Engineer: The target is a DUF4829 domain-containing protein from Actinomadura, possibly just one domain of it, and the binder is a nanobody.

Target sequence: MSQAAVQVMWTVDAAIDRGQGDAYRRARPFLTPEYAARSDAQPLGAVPSAWRDHRAYARVRLAPQTPEDGVPPDNARTAHRQWEVTVTPVGRDGWKGPSTRAVAFVTLTRGAGDAWRVSGVTTA

Starting nanobody: QVQLVESGGGLVQAEGSLRLSCLVSGDVPSNYLLGWYRQAPGKQREFVARIFSNGVIYYADSVRGRFTISKDNSKKTLYLQMGSLQPEDTAVYYCRLFTVNVYWGQGTQVTVSS

Modelled complex:
């Protein structure tokens, strides 16, 4: 669940997106309604001009990490995941930009219907 | 190269207050996690508080309500305001920066007397 959400959230395509906010909106089916509404105010980063010049899209690679110290253990209602995110921009003209790395800290919350949803993502 | 320098430790009486500082220097990415950890003699290093670059804050249960983490982006400084100090808060306090890499400061001693 968290892997798929993070994959979508970081998969930015300069041909169709203004920025990561558009990728976040595509991730809405994975999010709690609360977080979906709140995330609209979050990443405002625009697609870099180099990506637009090459009509680049993100190639995203995820690696799971051990959660940070002090993170509560999973229980029936809440889980925590930590992902290293590597993004390599790939231009439709063959251009390949430099890779970047980030860490996504994901909180998951379970609703009454057995559905786990992402209730928060912070990055480092 | 990133460097972290803690300061502000010392000896304080129980129920007293102390403010720790951590000066962050070098090239720091726009997204990061800054935090405080502590290690008492004979114990493992434990989490105290953390703050993300976007302002999200977490505290260990043992310090919630007594300690306040904050940062001043213009001064590149992380703070820990410690109130209602007790002898069990005695430890070396470490500043930690997590980006994709982990950086630690050298630590500052806090000693709380009865």
């Amino acid at each position: 669940m968290s892997q798929a959400a993070v994959q979508v959230m970081w998969t930015v395509d300069a041909a169709i997106d203004r920025g990561q906010g558009d990728a976040y909106r595509r991730a809405r089916p994975f999010l709690t309604p609360e977080y979906a509404a709140r995330s609209d105010a979050q990443p405002l980063g625009a697609v870099p001009s180099a990506w637009r010049d090459h009509r680049a899209y993100a190639r995203v690679r995820l690696a799971p990490q051990t959660p940070e110290d002090g993170v509560p253990p999973d229980n029936a209602r809440t889980a925590h995941r930590q992902w290293e995110v590597t993004v390599t921009p790939v231009g439709r003209d063959g251009w390949k930009g430099p890779s970047t790395r980030a860490v996504a800290f994901v909180t998951l919350t379970r609703g009454a219907g057995d559905a786990w949803r992402v209730s928060g993502v912070t990055t480092a | 190269q990133v460097q972290l320098v803690e300061s502000g430790g010392g000896l304080v009486q129980a129920e007293g207050s102390l403010r720790l500082s951590c000066l962050v220097s070098g090239d720091v990415p726009s997204n990061y996690l800054l935090g405080w950890y502590r290690q008492a003699p004979g114990k493992q290093r434990e989490f105290v508080a953390r703050i993300f670059s976007n302002g999200v804050i977490y505290y260990a249960d043992s310090v919630r309500g007594r300690f306040t983490i904050s940062k001043d982006n213009s001064k590149k400084t992380l703070y820990l305001q410690m109130g209602s100090l007790q002898p069990e808060d005695t430890a070396v306090y470490y500043c930690r920066l997590f980006t994709v890499n982990v950086y630690w400061g050298q630590g500052t001693q806090v000693t709380v007397s009865s």

How does it sit?

Analyst: Every structure and binding outcome here is computed, and none is measured. Numbering is sequential along each chain, without an antibody scheme.

The nanobody covers a patch of strands and a neighbouring acidic loop. On the strands, its CDR1 residue Asn31 rests against target Thr123 and Ala124, its CDR2 residues Phe52 and Val56 against Thr122, and its CDR3 residue Val100 against Arg101 and Ala102. Binder Leu33, Phe52 and Phe98 surround target Phe105, with Phe98 also touching Val103.

At the loop, target Glu68 forms a salt bridge with binder Arg96 and touches Leu33 and Phe98. Binder Arg50 hydrogen-bonds to the backbone of target Asp69, and framework Phe47 lies against Asp69 and Gly70.

Engineer: Which way does predicted affinity move with Y32I in CDR1?

Analyst: It stays about level, so the parent stands. The tyrosine only grazes target Thr123 and Ala124, and isoleucine grazes just Ala124. Binder Tyr37 and Tyr58 pick up contacts with the target loop while Phe98 loses Glu68, with no net benefit.

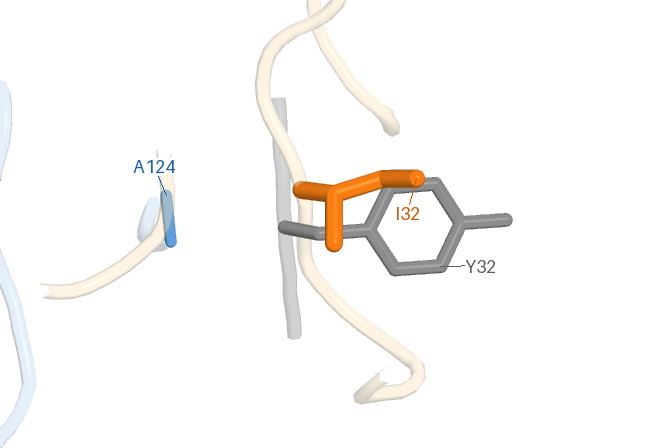
Y32I beside target Ala124, with the old side chain in gray, the new one in orange and the target in blue. In every panel, a dashed line is a polar contact in that particular model; the description keeps to bonds found in a majority of the models.

Engineer: Is T99G in CDR3 enhancing, neutral or detrimental?

Analyst: Detrimental to predicted binding. Threonine brushes target Val103 and Ala124, glycine makes no lasting contact, and binder Val100 comes off target Arg101. The threonine may help hold CDR3 in shape.

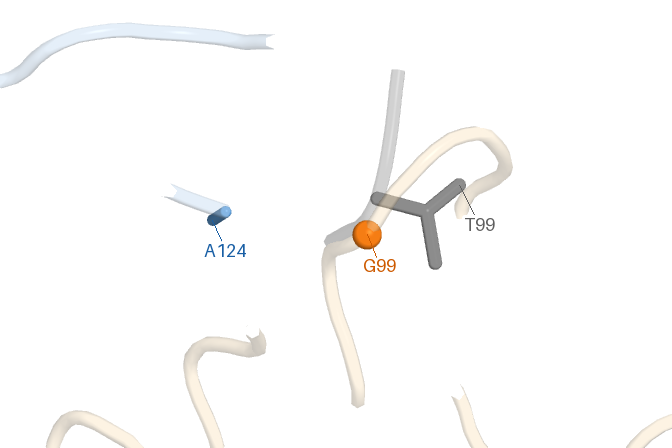
T99G near target Ala124.

Engineer: Is Y32I/F52Y, spanning CDR1 and CDR2, an upgrade?

Analyst: No, a large predicted downgrade. The parent's Phe52 lies against target Phe105 and Thr122, but this design has no reliable placement, so its contacts can't be read. Y32I alone is tolerated, which points to the added hydroxyl at 52, or the combination, in this parent.

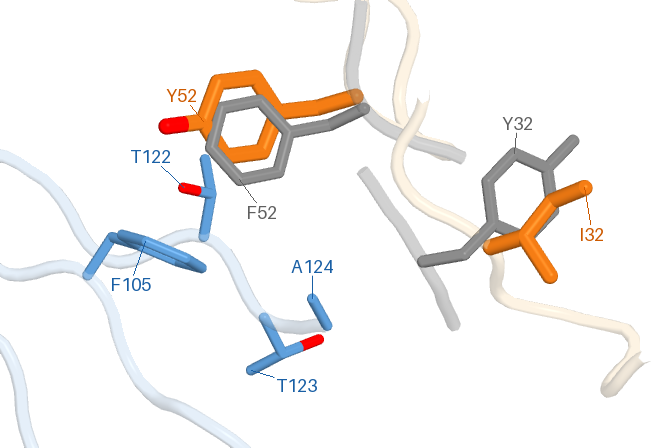
Y32I/F52Y laid onto the parent's pose, with target Phe105, Thr122, Thr123 and Ala124.

Engineer: Suppose L33R goes into CDR1. What happens?

Analyst: Binding is predicted to weaken. Leucine fits against target Glu68 and Phe105, whereas the arginine design has no trustworthy pose. Despite the nearby acid, a long, charged side chain probably suits the spot beside Phe105 poorly.

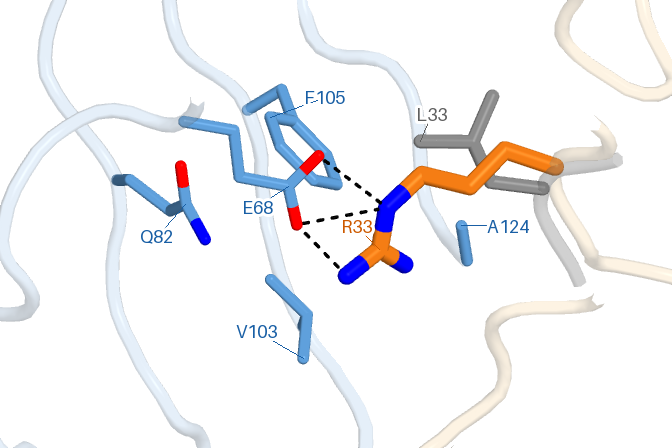
L33R with target Glu68, Val103 and Phe105.

Engineer: Where does affinity go with R50T in CDR2?

Analyst: Upward in the prediction, and this becomes the parent. Arginine's hydrogen bond to the target Asp69 backbone gives way to a faint touch from threonine. However, binder Tyr37 now hydrogen-bonds to Asp69, and binder Ser53 to Thr122. Asn54 also settles against Thr122 as Phe52 leaves it. Removing a bulky residue may let its neighbours seat better.

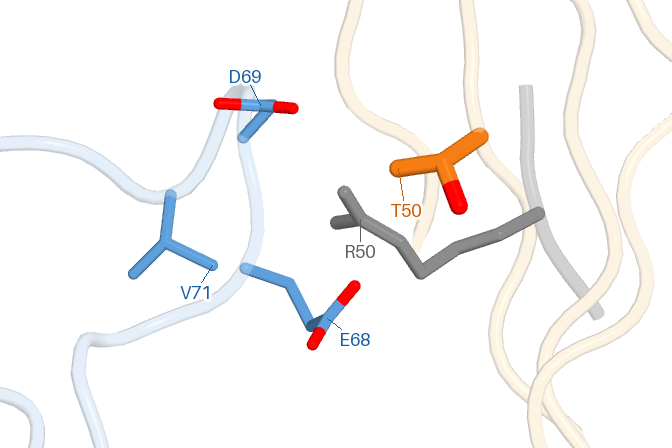
R50T beside target Glu68, Asp69 and Val71.

Engineer: How would you classify F98R in CDR3?

Analyst: As enhancing predicted affinity, so it joins R50T in the parent. Phenylalanine lies against target Glu68, Val103 and Phe105. Arginine instead forms a salt bridge with Glu68 and a hydrogen bond with Gln65, so a positive charge seems to suit this edge of the acidic loop. Binder Leu33 gains contact with Phe105, though Ser53 loses its bond to Thr122.

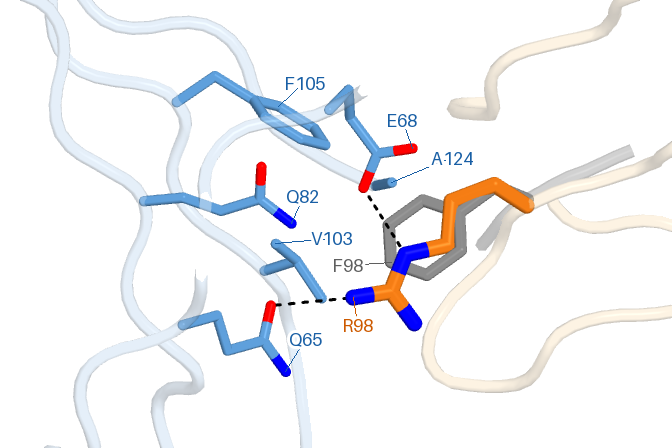
F98R with target Gln65, Glu68, Val103 and Phe105.

Engineer: Does N31R/N54D, in CDR1 and CDR2, count as an upgrade?

Analyst: More of a predicted sidegrade, and the parent stays. Arginine keeps the hydrogen bond that Asn31 now makes to target Thr123 and adds some packing there. Aspartate sits against Thr122 much as the similarly sized asparagine does. Neither new charge finds a salt-bridge partner.

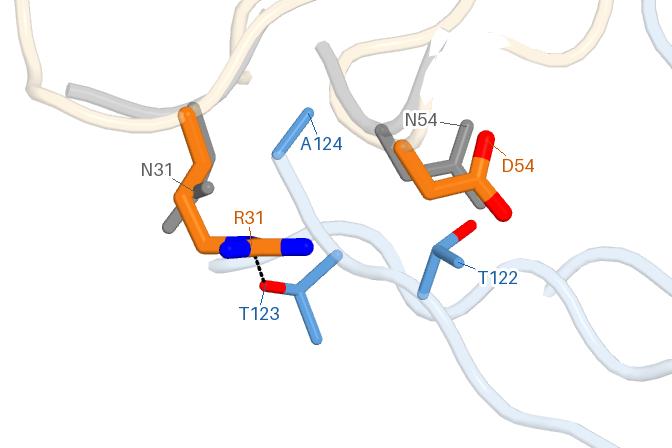
N31R/N54D along target Thr122, Thr123 and Ala124.

Engineer: What if we introduce L33V/F52Y?

Analyst: Little change is expected, and it isn't kept. In the parent, both positions touch target Glu68 and Phe105. Valine and tyrosine give up Glu68 but hold Phe105, suggesting that a smaller hydrophobe and another aromatic ring can cover it adequately.

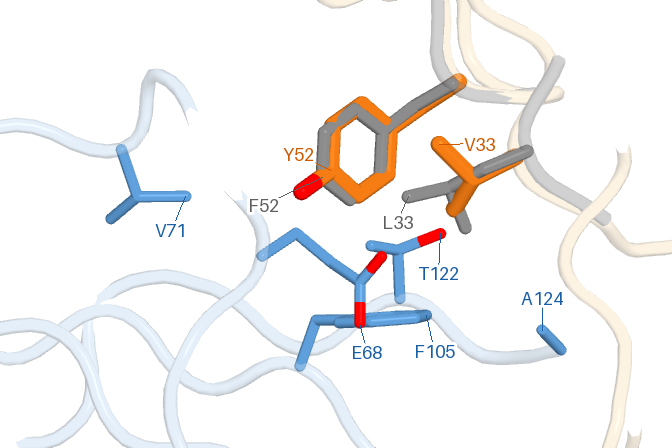
L33V/F52Y around target Glu68 and Phe105.

Engineer: Which direction does F52I take affinity?

Analyst: Sharply downward, by prediction. Phenylalanine reaches target Glu68 and Phe105, while isoleucine holds no consistent contact. Binder Asn54 also loses Thr122 and Tyr58 loses Val71, although Val100 gains Val103. Hydrophobicity alone appears insufficient here without the reach and flat face of a ring.

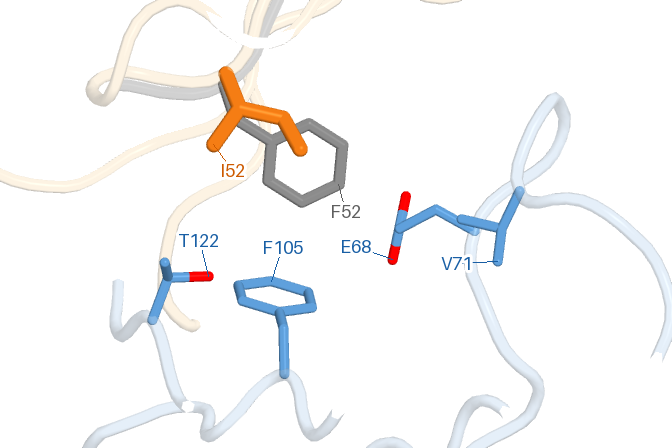
F52I with target Glu68, Val71, Phe105 and Thr122.

Engineer: Enhancing, neutral or detrimental for Y32I/R98K?

Analyst: Enhancing in the model, and both edits enter the parent. Position 32 still only skims target Thr123 and Ala124. Lysine lies against Glu68 without arginine's salt bridge or its bond to Gln65, and binder Asn101 loses a hydrogen bond to target Arg101. Meanwhile, binder Phe52 gains Val71, and Ser53 hydrogen-bonds to Thr122 and the Thr123 backbone.

The benefit may come from CDR2 seating better. Y32I is neutral on the starting design, but neither edit is isolated on this parent, so neither earns sole credit.

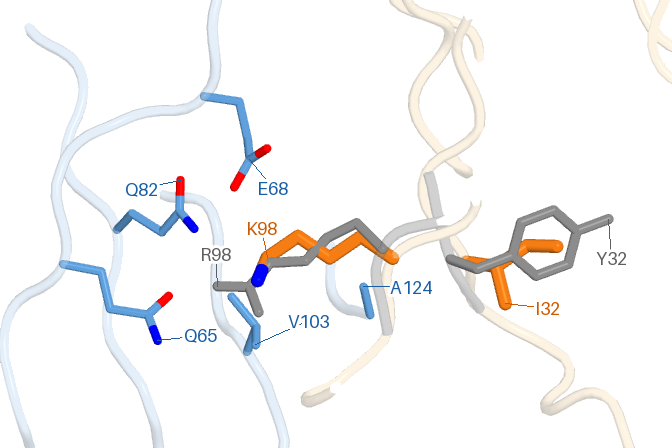
Y32I/R98K with target Gln65, Glu68 and Ala124.

Engineer: Is N54Y in CDR2 an upgrade?

Analyst: No, it is a steep downgrade in predicted binding. Tyrosine touches target Thr122 as asparagine does, but binder Ser53 loses its bond to that residue. The large ring may crowd this turn, though the contacts don't account for so big a drop.

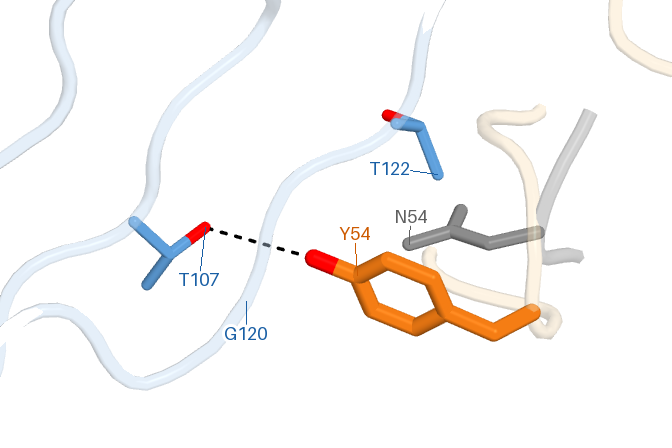
N54Y near target Thr107, Gly120 and Thr122.

Engineer: Suppose the binder carries N31K.

Analyst: Predicted binding hardly changes, so the parent stays. Asparagine's hydrogen bond to target Thr123 is replaced by a glancing contact with Thr123 and Ala124. That bond apparently contributes little.

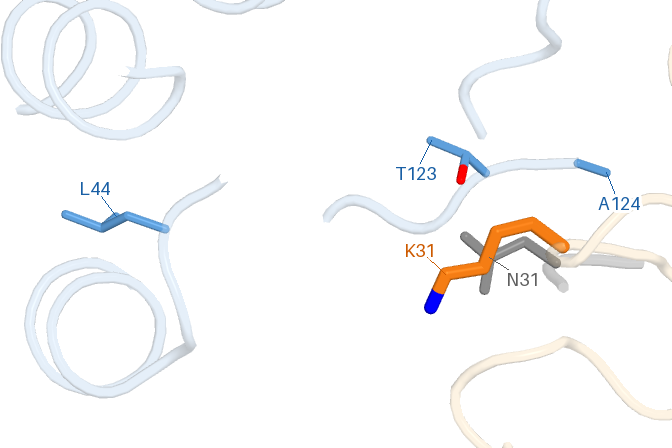
N31K near target Leu44, Thr123 and Ala124.

Engineer: Where does N31K/S53A move affinity?

Analyst: Essentially nowhere in the prediction, and it isn't adopted. Lysine again drops the bond to target Thr123. Alanine, lacking serine's hydroxyl, only brushes Thr122 and Thr123 where serine hydrogen-bonds. A new backbone hydrogen bond between binder Asn54 and target Thr122 may compensate.

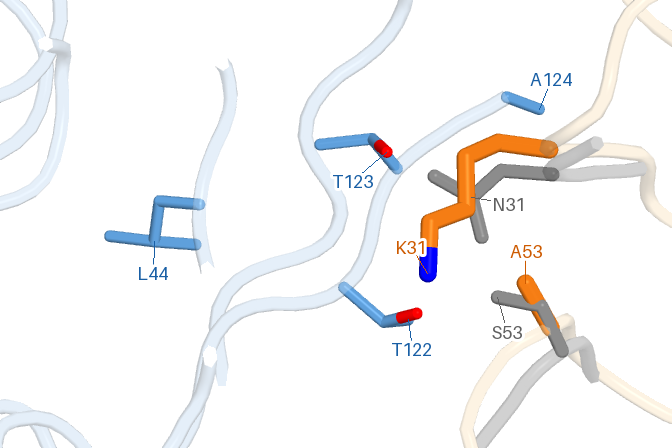
N31K/S53A beside target Thr122, Thr123 and Ala124.

Engineer: How do you class Y58R in CDR2?

Analyst: Detrimental to computed affinity. Tyrosine lies across Gly70, Val71 and Pro72 of the target loop, and arginine misses Val71. Binder Phe52 loses Val71 too, and Leu33 loses Phe105. A broad ring probably fits this nonpolar stretch better than a flexible, charged chain.

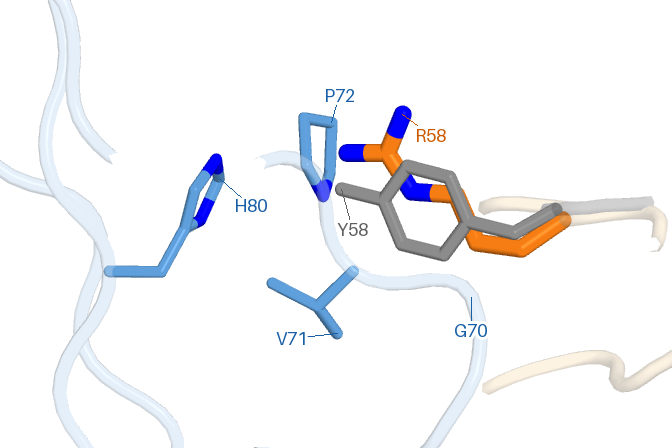
Y58R with target Gly70, Val71, Pro72 and His80.

Engineer: Is Y58Q an upgrade?

Analyst: No, a predicted downgrade. Glutamine retains only target Gly70, and binder Leu33 and Phe52 lose the same contacts as with arginine. Since an uncharged replacement also suffers, the missing ring is a likelier cause than charge.

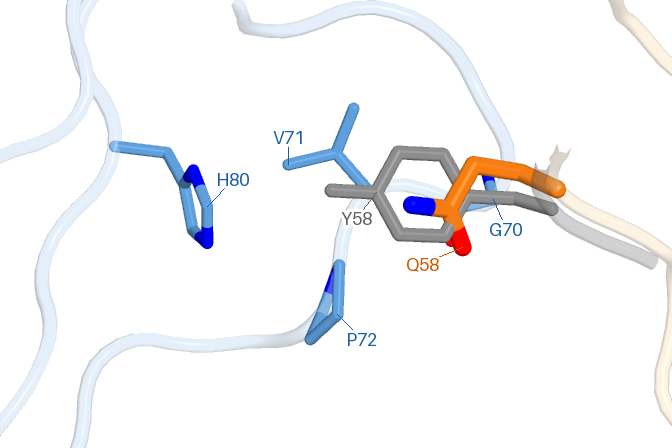
Y58Q with target Gly70, Val71, Pro72 and His80.

Engineer: What would F52Y do by itself on this parent?

Analyst: Probably very little to modelled binding, so phenylalanine stays. Tyrosine keeps target Phe105 and Thr122 while giving up Glu68 and Val71. The ring seems to be what matters. The steep fall with Y32I/F52Y on the starting design therefore looks dependent on context, perhaps on Arg50 or Phe98.

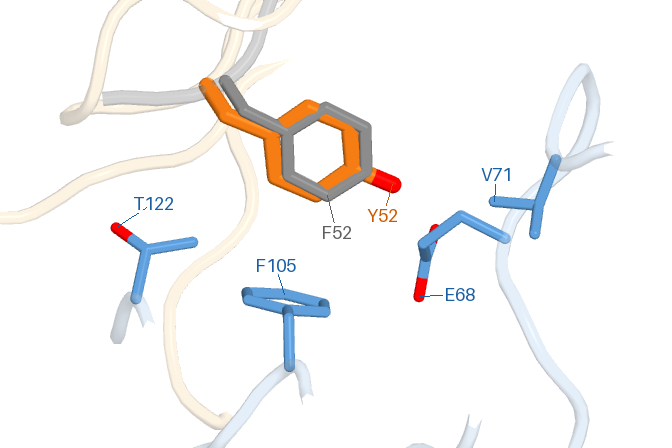
F52Y with target Glu68, Val71, Phe105 and Thr122.

Engineer: Which way does affinity go with T99V?

Analyst: The prediction goes down. Valine grazes target Val103 and Ala124 just as threonine does, so the contacts don't explain it. With glycine also worse, threonine's hydroxyl may help support CDR3.

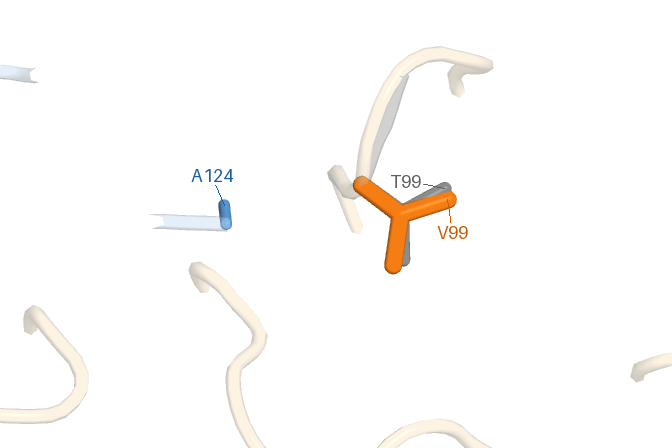
T99V near target Ala124.

Engineer: Classify Y58G/V100A, in CDR2 and CDR3.

Analyst: Strongly detrimental to predicted binding. Glycine leaves only a trace of contact with target Gly70 where tyrosine spans Gly70 to Pro72, and binder Leu33 loses Phe105. Alanine loses target Ala102 but keeps Arg101 and gains a backbone hydrogen bond to it. Binder Asn101 also bonds to that arginine. The other edits at 58 make the lost ring a plausible cause, but V100A's share is unknown.

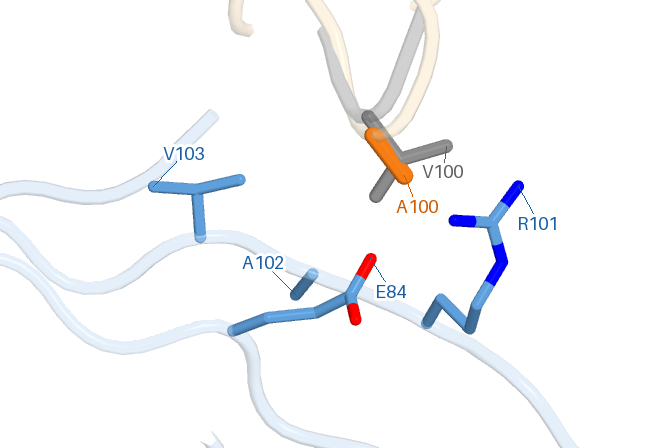
The V100A edit of Y58G/V100A, with target Arg101, Ala102 and Val103.

Engineer: Is N31R alone an upgrade?

Analyst: No, a sidegrade in predicted affinity, and the parent stands. Arginine leans on target Thr123 where asparagine hydrogen-bonds to it. As with lysine, this position seems to accommodate a long, charged side chain without benefiting.

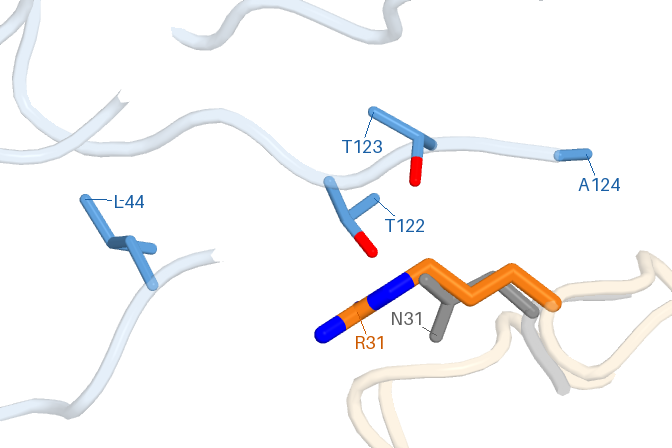
N31R near target Leu44, Thr122, Thr123 and Ala124.

Engineer: Which design comes out best overall?

Analyst: The one carrying Y32I/R50T/F98K relative to the start, with position 98 reaching lysine by way of arginine. Its predicted binding is far better than the starting design's, and its interface is modelled with confidence.

Final sequence: QVQLVESGGGLVQAEGSLRLSCLVSGDVPSNILLGWYRQAPGKQREFVATIFSNGVIYYADSVRGRFTISKDNSKKTLYLQMGSLQPEDTAVYYCRLKTVNVYWGQGTQVTVSS

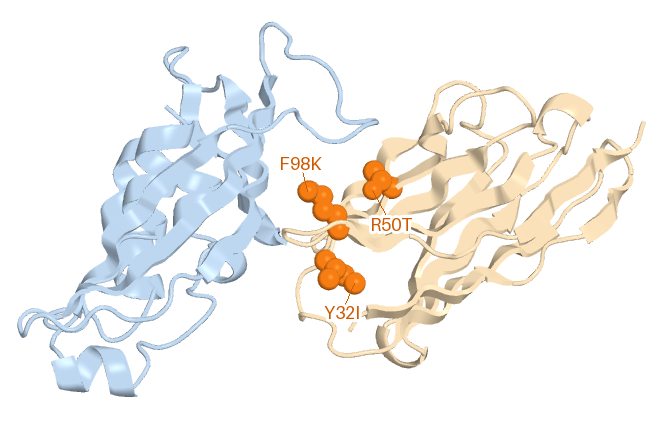
The final complex, with the target in pale blue, the binder in pale orange and the side chains that differ from the start as orange spheres.

Engineer: What does this target want from a binder?

Analyst: The predictions favor aromatic rings at binder positions 52 and 58. Phe52 bridges target Phe105 and Thr122 on the strands and Glu68 and Val71 in the loop, while Tyr58 covers Gly70 to Pro72. A modest hydrophobe such as Leu33 adds cover over Phe105.

Near target Glu68, they favor a positive side chain at binder 98, alongside the Arg96 salt bridge. Near Asp69, threonine is preferred to arginine at binder 50, with Tyr37 supplying a hydrogen bond and Phe47 the packing. Binder Arg96, Tyr37 and Phe47 are never varied, so their importance is inferred from contacts alone.

Along target Thr122 and Thr123, small residues suit binder 53 and 54, while 31 tolerates asparagine, lysine or arginine. In CDR3, the predictions favor keeping Thr99 despite its slight contact. They argue against arginine at 33, a bulky ring at 54, and giving up the ring at either 52 or 58.